# A two-helix minibinder against a Bacteroidota COG1399 protein

A loop methionine, with a lysine and an arginine just after it, is the most distinctive residue of this site. The target is the COG1399 protein clustered with ribosomal protein L32p (Bacteroidetes/Chlorobi subfamily), possibly a single domain of it. However plausible, the structures and binding effects below were computed, never measured.

Target sequence: MKKSNKAFLIPVKGLEPGEHHYDFVVEDTFFEQYAFQDIHHGKVTLSLDIEKESRLMLLLFHFDGNLQLVCDRCLDTYAQPLQGDFRLVVKYGEKKEDISDELATIPYEDSYFDIAQYVYEFILLLLPMKRIHPEDENGNSACNVEMLRKLEDFDENKTDPRWDALKGLKIKK

Starting binder, 78 residues: SLAEMRIAEGKRVEKARFAAQEAVYLADLAKAKADGDEAATREAQGWLDMFRRDFKRVYKLKVRRLGRELGITPDVSF

Predicted complex (target, then binder):
């Protein structure tokens, strides 16, 4: 069973026990709604498998795609491939609670389960901590050399508040 | 321990990233206020509030996940 949900709402009331499958495309319109951490553009597919049981649902998220991220070294963008899996157990209870990245509860009377916040947070969790251009096939930096030169000039002038904060992100070799 | 050192470095990198990104939202807010544009000010404040809340939440999850990978239970407070 395959469904496309524009609002990332899963209709959970009346789901038969057993397996269900949903596909989503996460792209710029989604990213524009959230404060993504320097994600400029992207297209990520989400395959969601749900195992429905009487008192809980097991949600299995599979992400695959690419994002344009800001390089920590040169501040130009680069393409970051993104792939990963998450699971979330959703139990019924008296109220909606986001207990952890692996467990949530929703009220018995809810007709929908909104996965949008989980999708946002899971994508952020897949991002590497060090976000730099990968090396080219010769082992050289693929960073934008002109951007690096501009940043050196900028640092000497110290006029951009982002620059002072970025000094803590410099990668030492 | 090596695990504790790796977690501390991850925390340092994430806090530096927080400061860098926060500076952009703060600059947007300051500009909206200087322009006297009340609607733009409310919007910029909303983005800053959302950024702070969401970054700190994801930070906790990242640190917890890194701890699980390294076999320790770290302090996840921001």

Each round altered the reference, the best design up to that point. Substitutions always refer to the binder.

## Round 1: G10→A + A19→W + A20→G

On helix 1, G10 grazed target M129, A19 grazed target A165, and A20 rested on target L166. Computationally, the variant bound comparably to the reference, which stayed. A10 packed against M129, while W19 and G20 held no lasting contact, so a gain may have offset a loss.

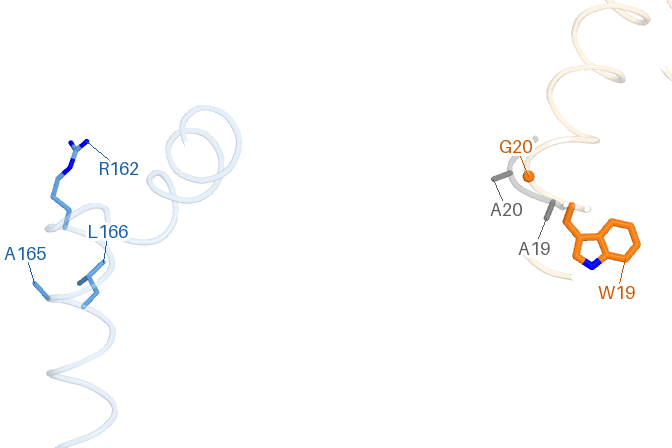
A20→G and A19→W near target R162, A165 and L166, with old side chains gray, new ones orange and target residues blue. These views use one predicted model apiece and draw its polar contacts as dashes; the discussion ignores those that don't recur across predictions.

## Round 2: R17→N + Q21→R + R57→E

R17 formed a salt bridge with target D72 and hydrogen-bonded to the target's M129 backbone. Q21 hydrogen-bonded to target D38, and R57 paired with target D98 and E121. Modeling suggested that the binder lost much of its affinity, and the variant was dropped. No reliable pose emerged. Removing both arginines from their acidic partners was a plausible cause.

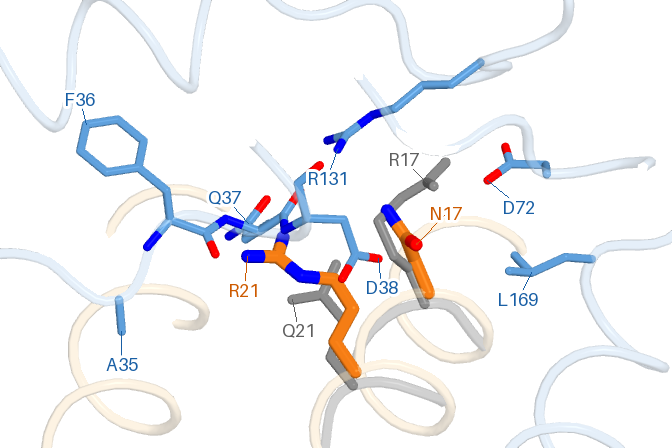
Q21→R and R17→N, overlaid on the earlier pose, near target Q37, D38, D72 and R131.

## Round 3: E14→R

E14, on helix 1, only brushed target M129. The variant's predicted binding underperformed the reference, and E14 stayed. R14 made the same faint contact, which explained little, though the target's nearby K130 and R131 may have repelled it.

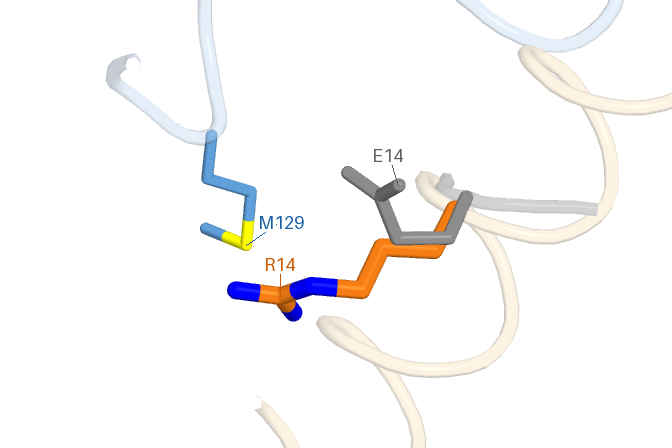
E14→R beside target M129.

## Round 4: Q21→T + F51→I + V58→H

Q21 touched target Q37 and D38. On helix 2, F51 lay against target A35, and V58 against target E121, L124 and L125. The variant was an equivalent binder in the model and was not adopted. T21 kept Q37 but lost the D38 hydrogen bond, I51 hardly reached A35, and H58 still covered the leucines. Enough packing apparently survived.

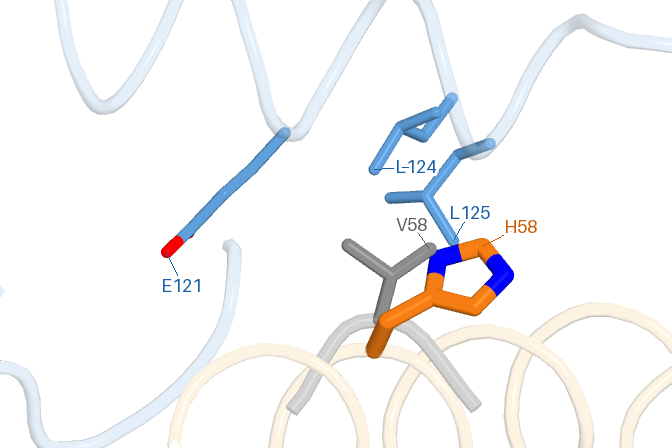
V58→H near target E121, L124 and L125.

## Round 5: Q21→N

Q21 packed on target Q37 and hydrogen-bonded to target D38. Computationally, the binder carrying N21 bound comparably to the reference, which stood. The shorter amide kept only the packing, again suggesting that the hydrogen bond was dispensable.

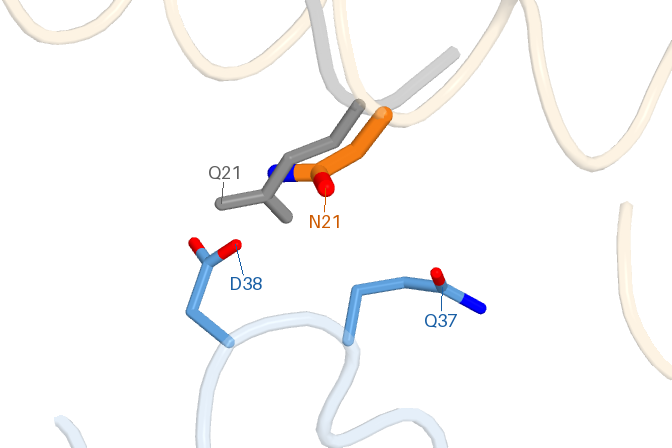
Q21→N near target Q37 and D38.

## Round 6: G46→A

G46, on helix 2, had no persistent target contact. Modeling suggested that the binder retained its affinity, and the reference was unchanged. The added methyl met target M1, at a chain end probably too mobile to offer much.

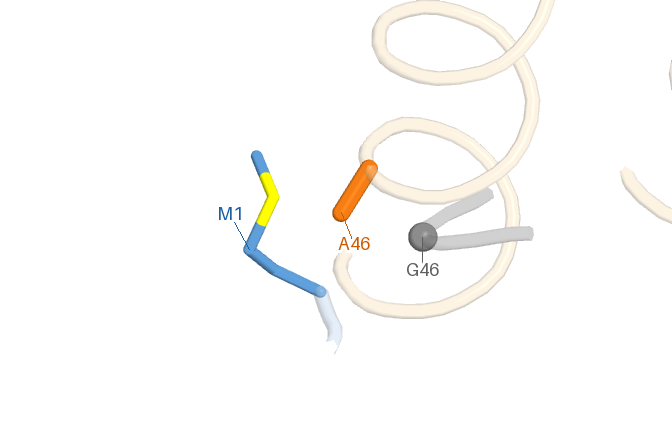
G46→A beside target M1.

## Round 7: A16→Y + V24→W + M50→V

A16 sat against target G168 and L169, V24 against target R162, and M50 against target Y34. Predicted binding fell short of the reference, and the variant was discarded. Y16 and W24 kept the same partners, while V50 traded Y34 for target M1 and K2. Crowding by the rings or the lost tyrosine contact could have been responsible.

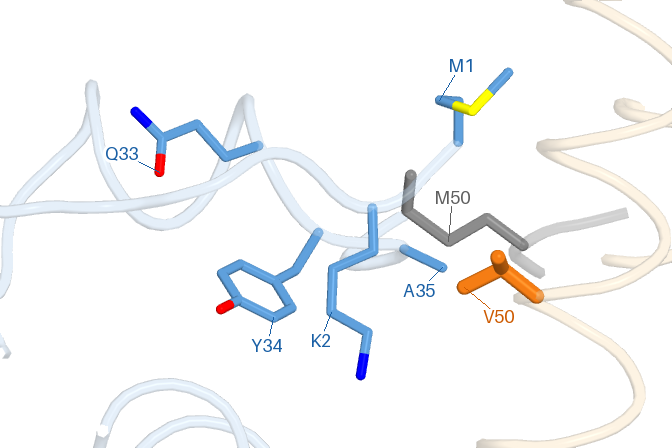
M50→V near target M1, K2 and Y34.

## Round 8: K62→R

K62, on helix 2, packed on target L125 and M129, close to the like-charged target R131. The variant was predicted to be a stronger binder and became the reference. R62 still lay on L125 and now hydrogen-bonded to the target backbone at L124 and L127. Its guanidinium probably suited the carbonyls exposed where that helix ends better than lysine's single amine did. Binder R65 also gained a salt bridge with target D101.

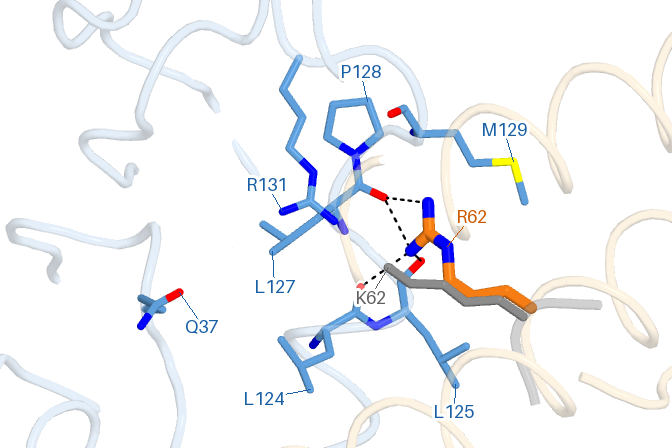
K62→R near target L124, L125, L127, M129 and R131.

## Round 9: L2→E

L2 lay at the start of helix 1, off the interface. Computationally, the variant bound comparably to the reference and was not kept. E2 likewise found no partner, which likely explained the indifference.

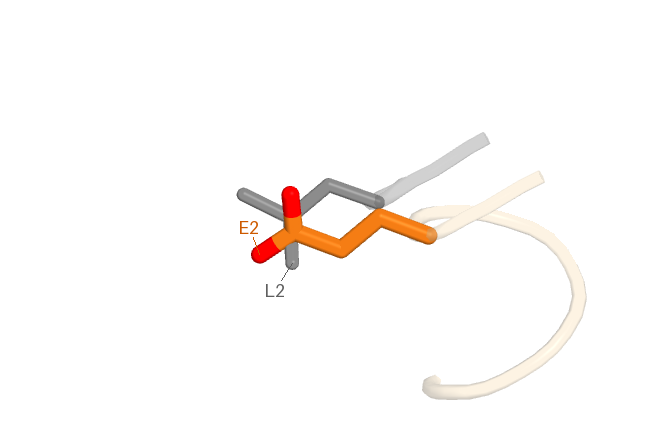
L2→E, with no target residue close enough to draw.

## Round 10: R17→K + R62→V + R68→Y

R17 engaged target D72 and M129, R62 held the target backbone at L124 and L127, and R68 skimmed target E102. Modeling suggested a large loss of affinity, so the reference stood. The binder could not be placed with confidence. Valine cannot replace R62's hydrogen bonds, and lysine may have imitated R17 poorly, but the effects were not separated.

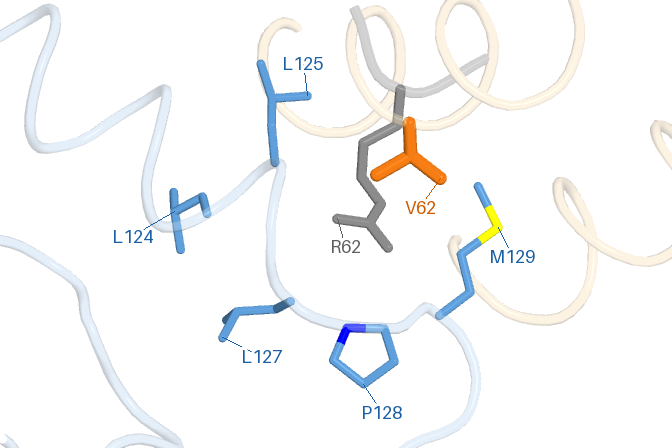
R62→V, overlaid on the earlier pose, near target L124, L125 and L127.

## Round 11: M50→Q

M50 packed against target M1 and Y34. The variant's predicted binding paralleled the reference, and M50 remained. Q50 hydrogen-bonded to the target's A35 backbone instead, apparently an even trade for the nonpolar packing.

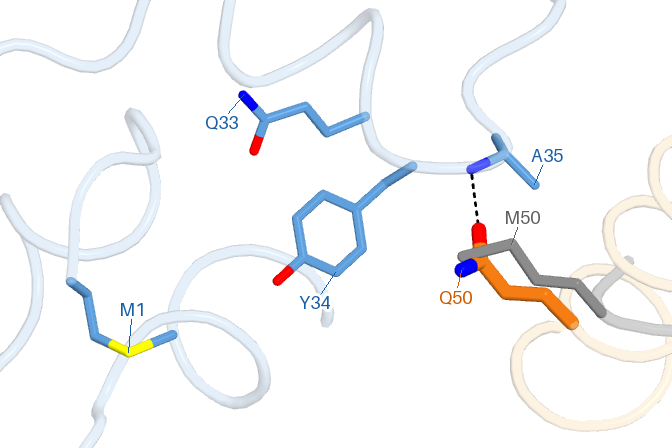
M50→Q near target M1, Y34 and A35.

## Round 12: V13→R + V24→L + L66→A

V13 rested on target M129 and V24 on target Q37, while L66 had no regular contact. The variant was a much weaker binder in the model and was set aside. R13 paired with target D72 but lay against the positive target K130. L24 scarcely reached Q37, and A66 stayed off the interface. Binder R17 lost its hydrogen bond to M129, so R13 may have disturbed it by competing for D72.

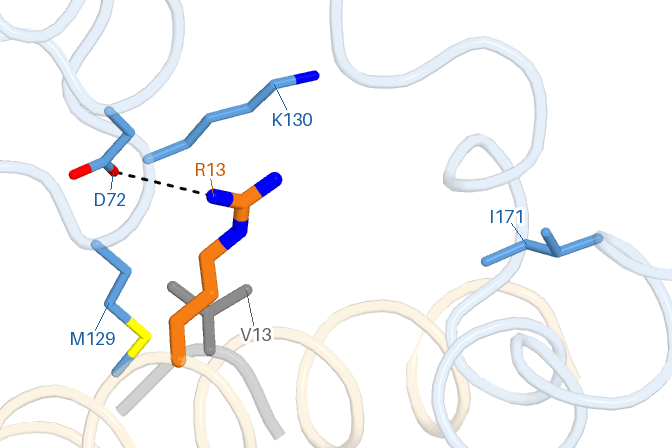
V13→R near target D72, M129 and K130.

## Round 13: W47→R

W47, on helix 2, spread across target M1, Q33, Y34 and A35. Computationally, the binder carrying R47 bound unfavorably compared with the reference, and W47 stayed. Arginine held none of these contacts, suggesting that the patch needed the indole's broad, flat surface.

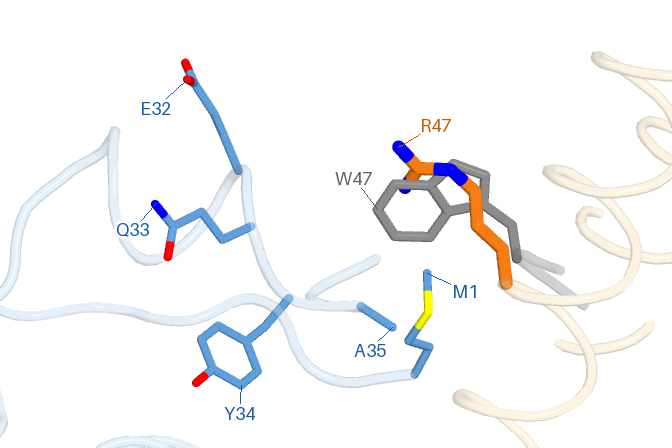
W47→R near target M1, Q33, Y34 and A35.

## Round 14: R17→D + F51→Y + D54→K

R17 paired with target D72, F51 lightly touched target A35, and D54 packed on target Y120. Modeling suggested that affinity dropped sharply, and the variant was rejected. Its pose was uncertain. An aspartate facing D72 would be expected to repel it, although the other substitutions could have contributed.

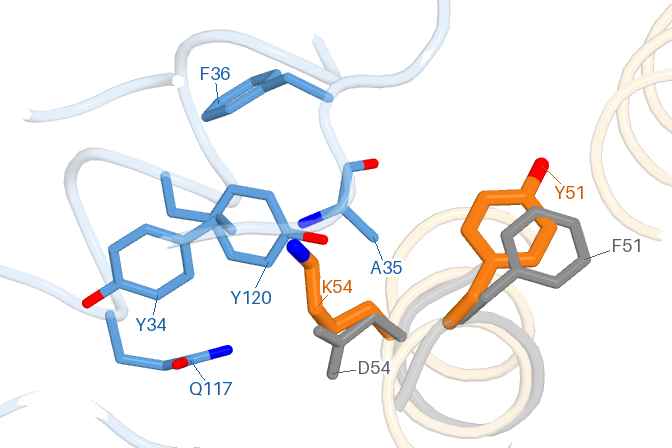
D54→K and F51→Y, overlaid on the earlier pose, near target Y34, A35 and Y120.

## Round 15: F51→R

F51 made only glancing contact with target A35. Predicted binding fell far below the reference, which was retained. R51 just reached target Y120, and binder W47 lost target Y34. These shifts hardly explained so large an effect. Since isoleucine was tolerated in round 4, the position may be too sheltered for a charge.

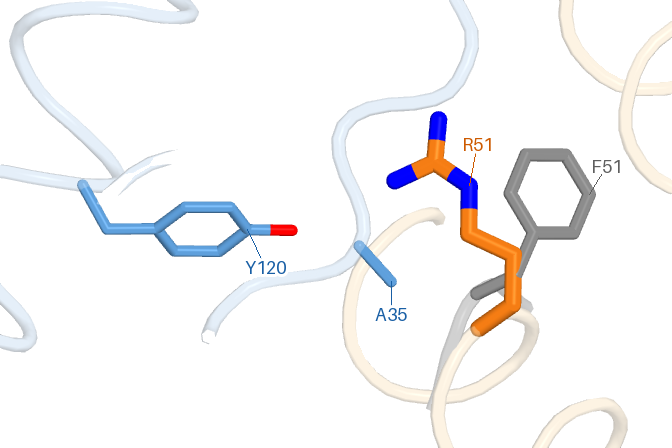
F51→R near target A35 and Y120.

## Round 16: A16→N + D54→W + R62→W

A16 lay against target G168 and L169, D54 against target Y120, and R62 bonded to the target's L124 and L127 backbone. The variant was predicted to be a far weaker binder and was dropped. No dependable pose was found. Losing R62's hydrogen bonds and crowding helix 2 with tryptophans were both possible causes.

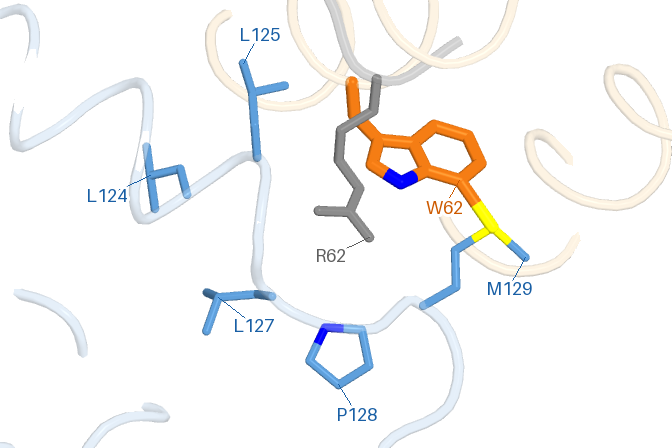
R62→W near target L124, L125 and L127.

## Round 17: D54→E + R62→L + R68→Y

D54 contacted target Y120, R62 held the target backbone at L124 and L127, and R68 grazed target E102. Computationally, the variant bound much less favorably than the reference, which stayed. E54 paired with target K2, and Y68 had no stable contact. L62 packed on target L125 without hydrogen bonds, hinting that packing alone was insufficient there.

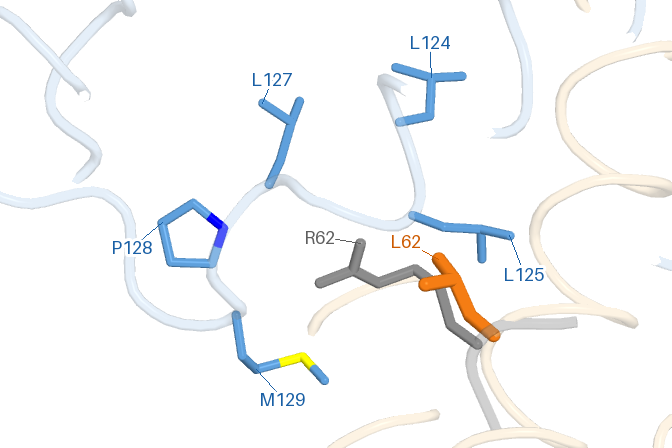
R62→L near target L124, L125 and L127.

## Round 18: G10→L + V13→I + M50→Q

G10 brushed target M129, V13 packed on it, and M50 lay against target M1 and Y34. Modeling suggested that the binder gained affinity, and the variant became the reference. L10 packed on M129, I13 reached target M129, K130 and L169, and Q50 bonded to the target's A35 backbone. Because M50→Q alone had been neutral, the gain probably came from fuller nonpolar cover of the methionine, though L10 and I13 were not tested separately.

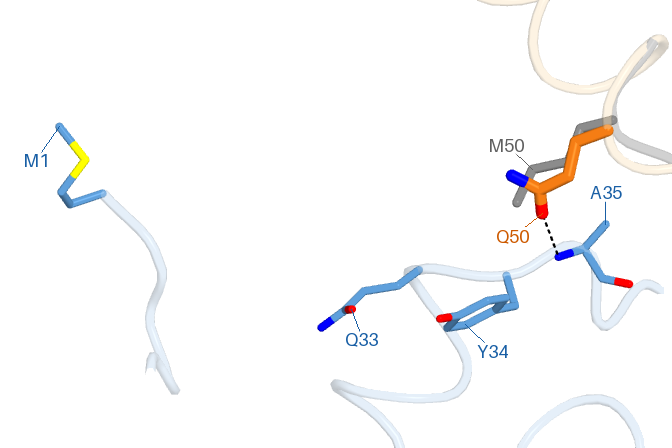
M50→Q near target M1, Q33, Y34 and A35.

## The resulting design

The best design carried G10→L + V13→I + M50→Q + K62→R. It had a confidently modeled interface and far better predicted binding than the start.

Final sequence: SLAEMRIAELKRIEKARFAAQEAVYLADLAKAKADGDEAATREAQGWLDQFRRDFKRVYKLRVRRLGRELGITPDVSF

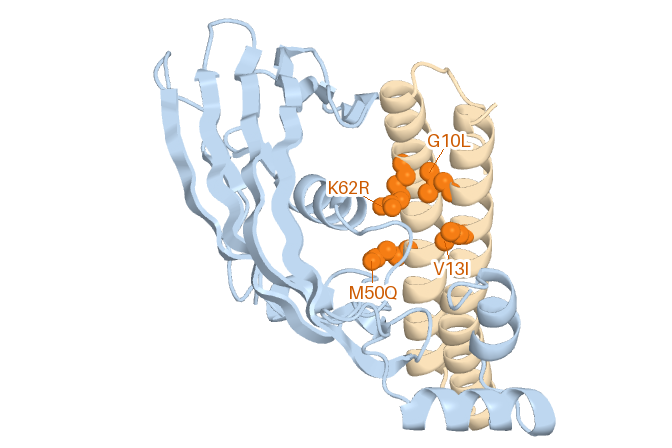
The final complex, with the target pale blue, the binder pale orange and side chains that differ from the start as orange spheres.

## What the target wants

On helix 1, the predictions favored aliphatic side chains at binder positions 10 and 13 around target M129, and arginine at 17 facing target D72. Every variant replacing R17 lost its pose, though each carried other substitutions. On helix 2, they favored arginine at 62 for the target's backbone carbonyls, tryptophan at 47 over target Y34, and a nonpolar residue at 51. Binder V58 and L61 covered target L125, while R57 and R65 paired with target E121 and D101.

Binder positions 2, 21, 46 and 50 tolerated some change. The predictions disfavored arginine at 14, 47 or 51 and, less certainly because they came in combinations, arginine at 13, large rings at 16 and 24, and hydrophobic residues at 62.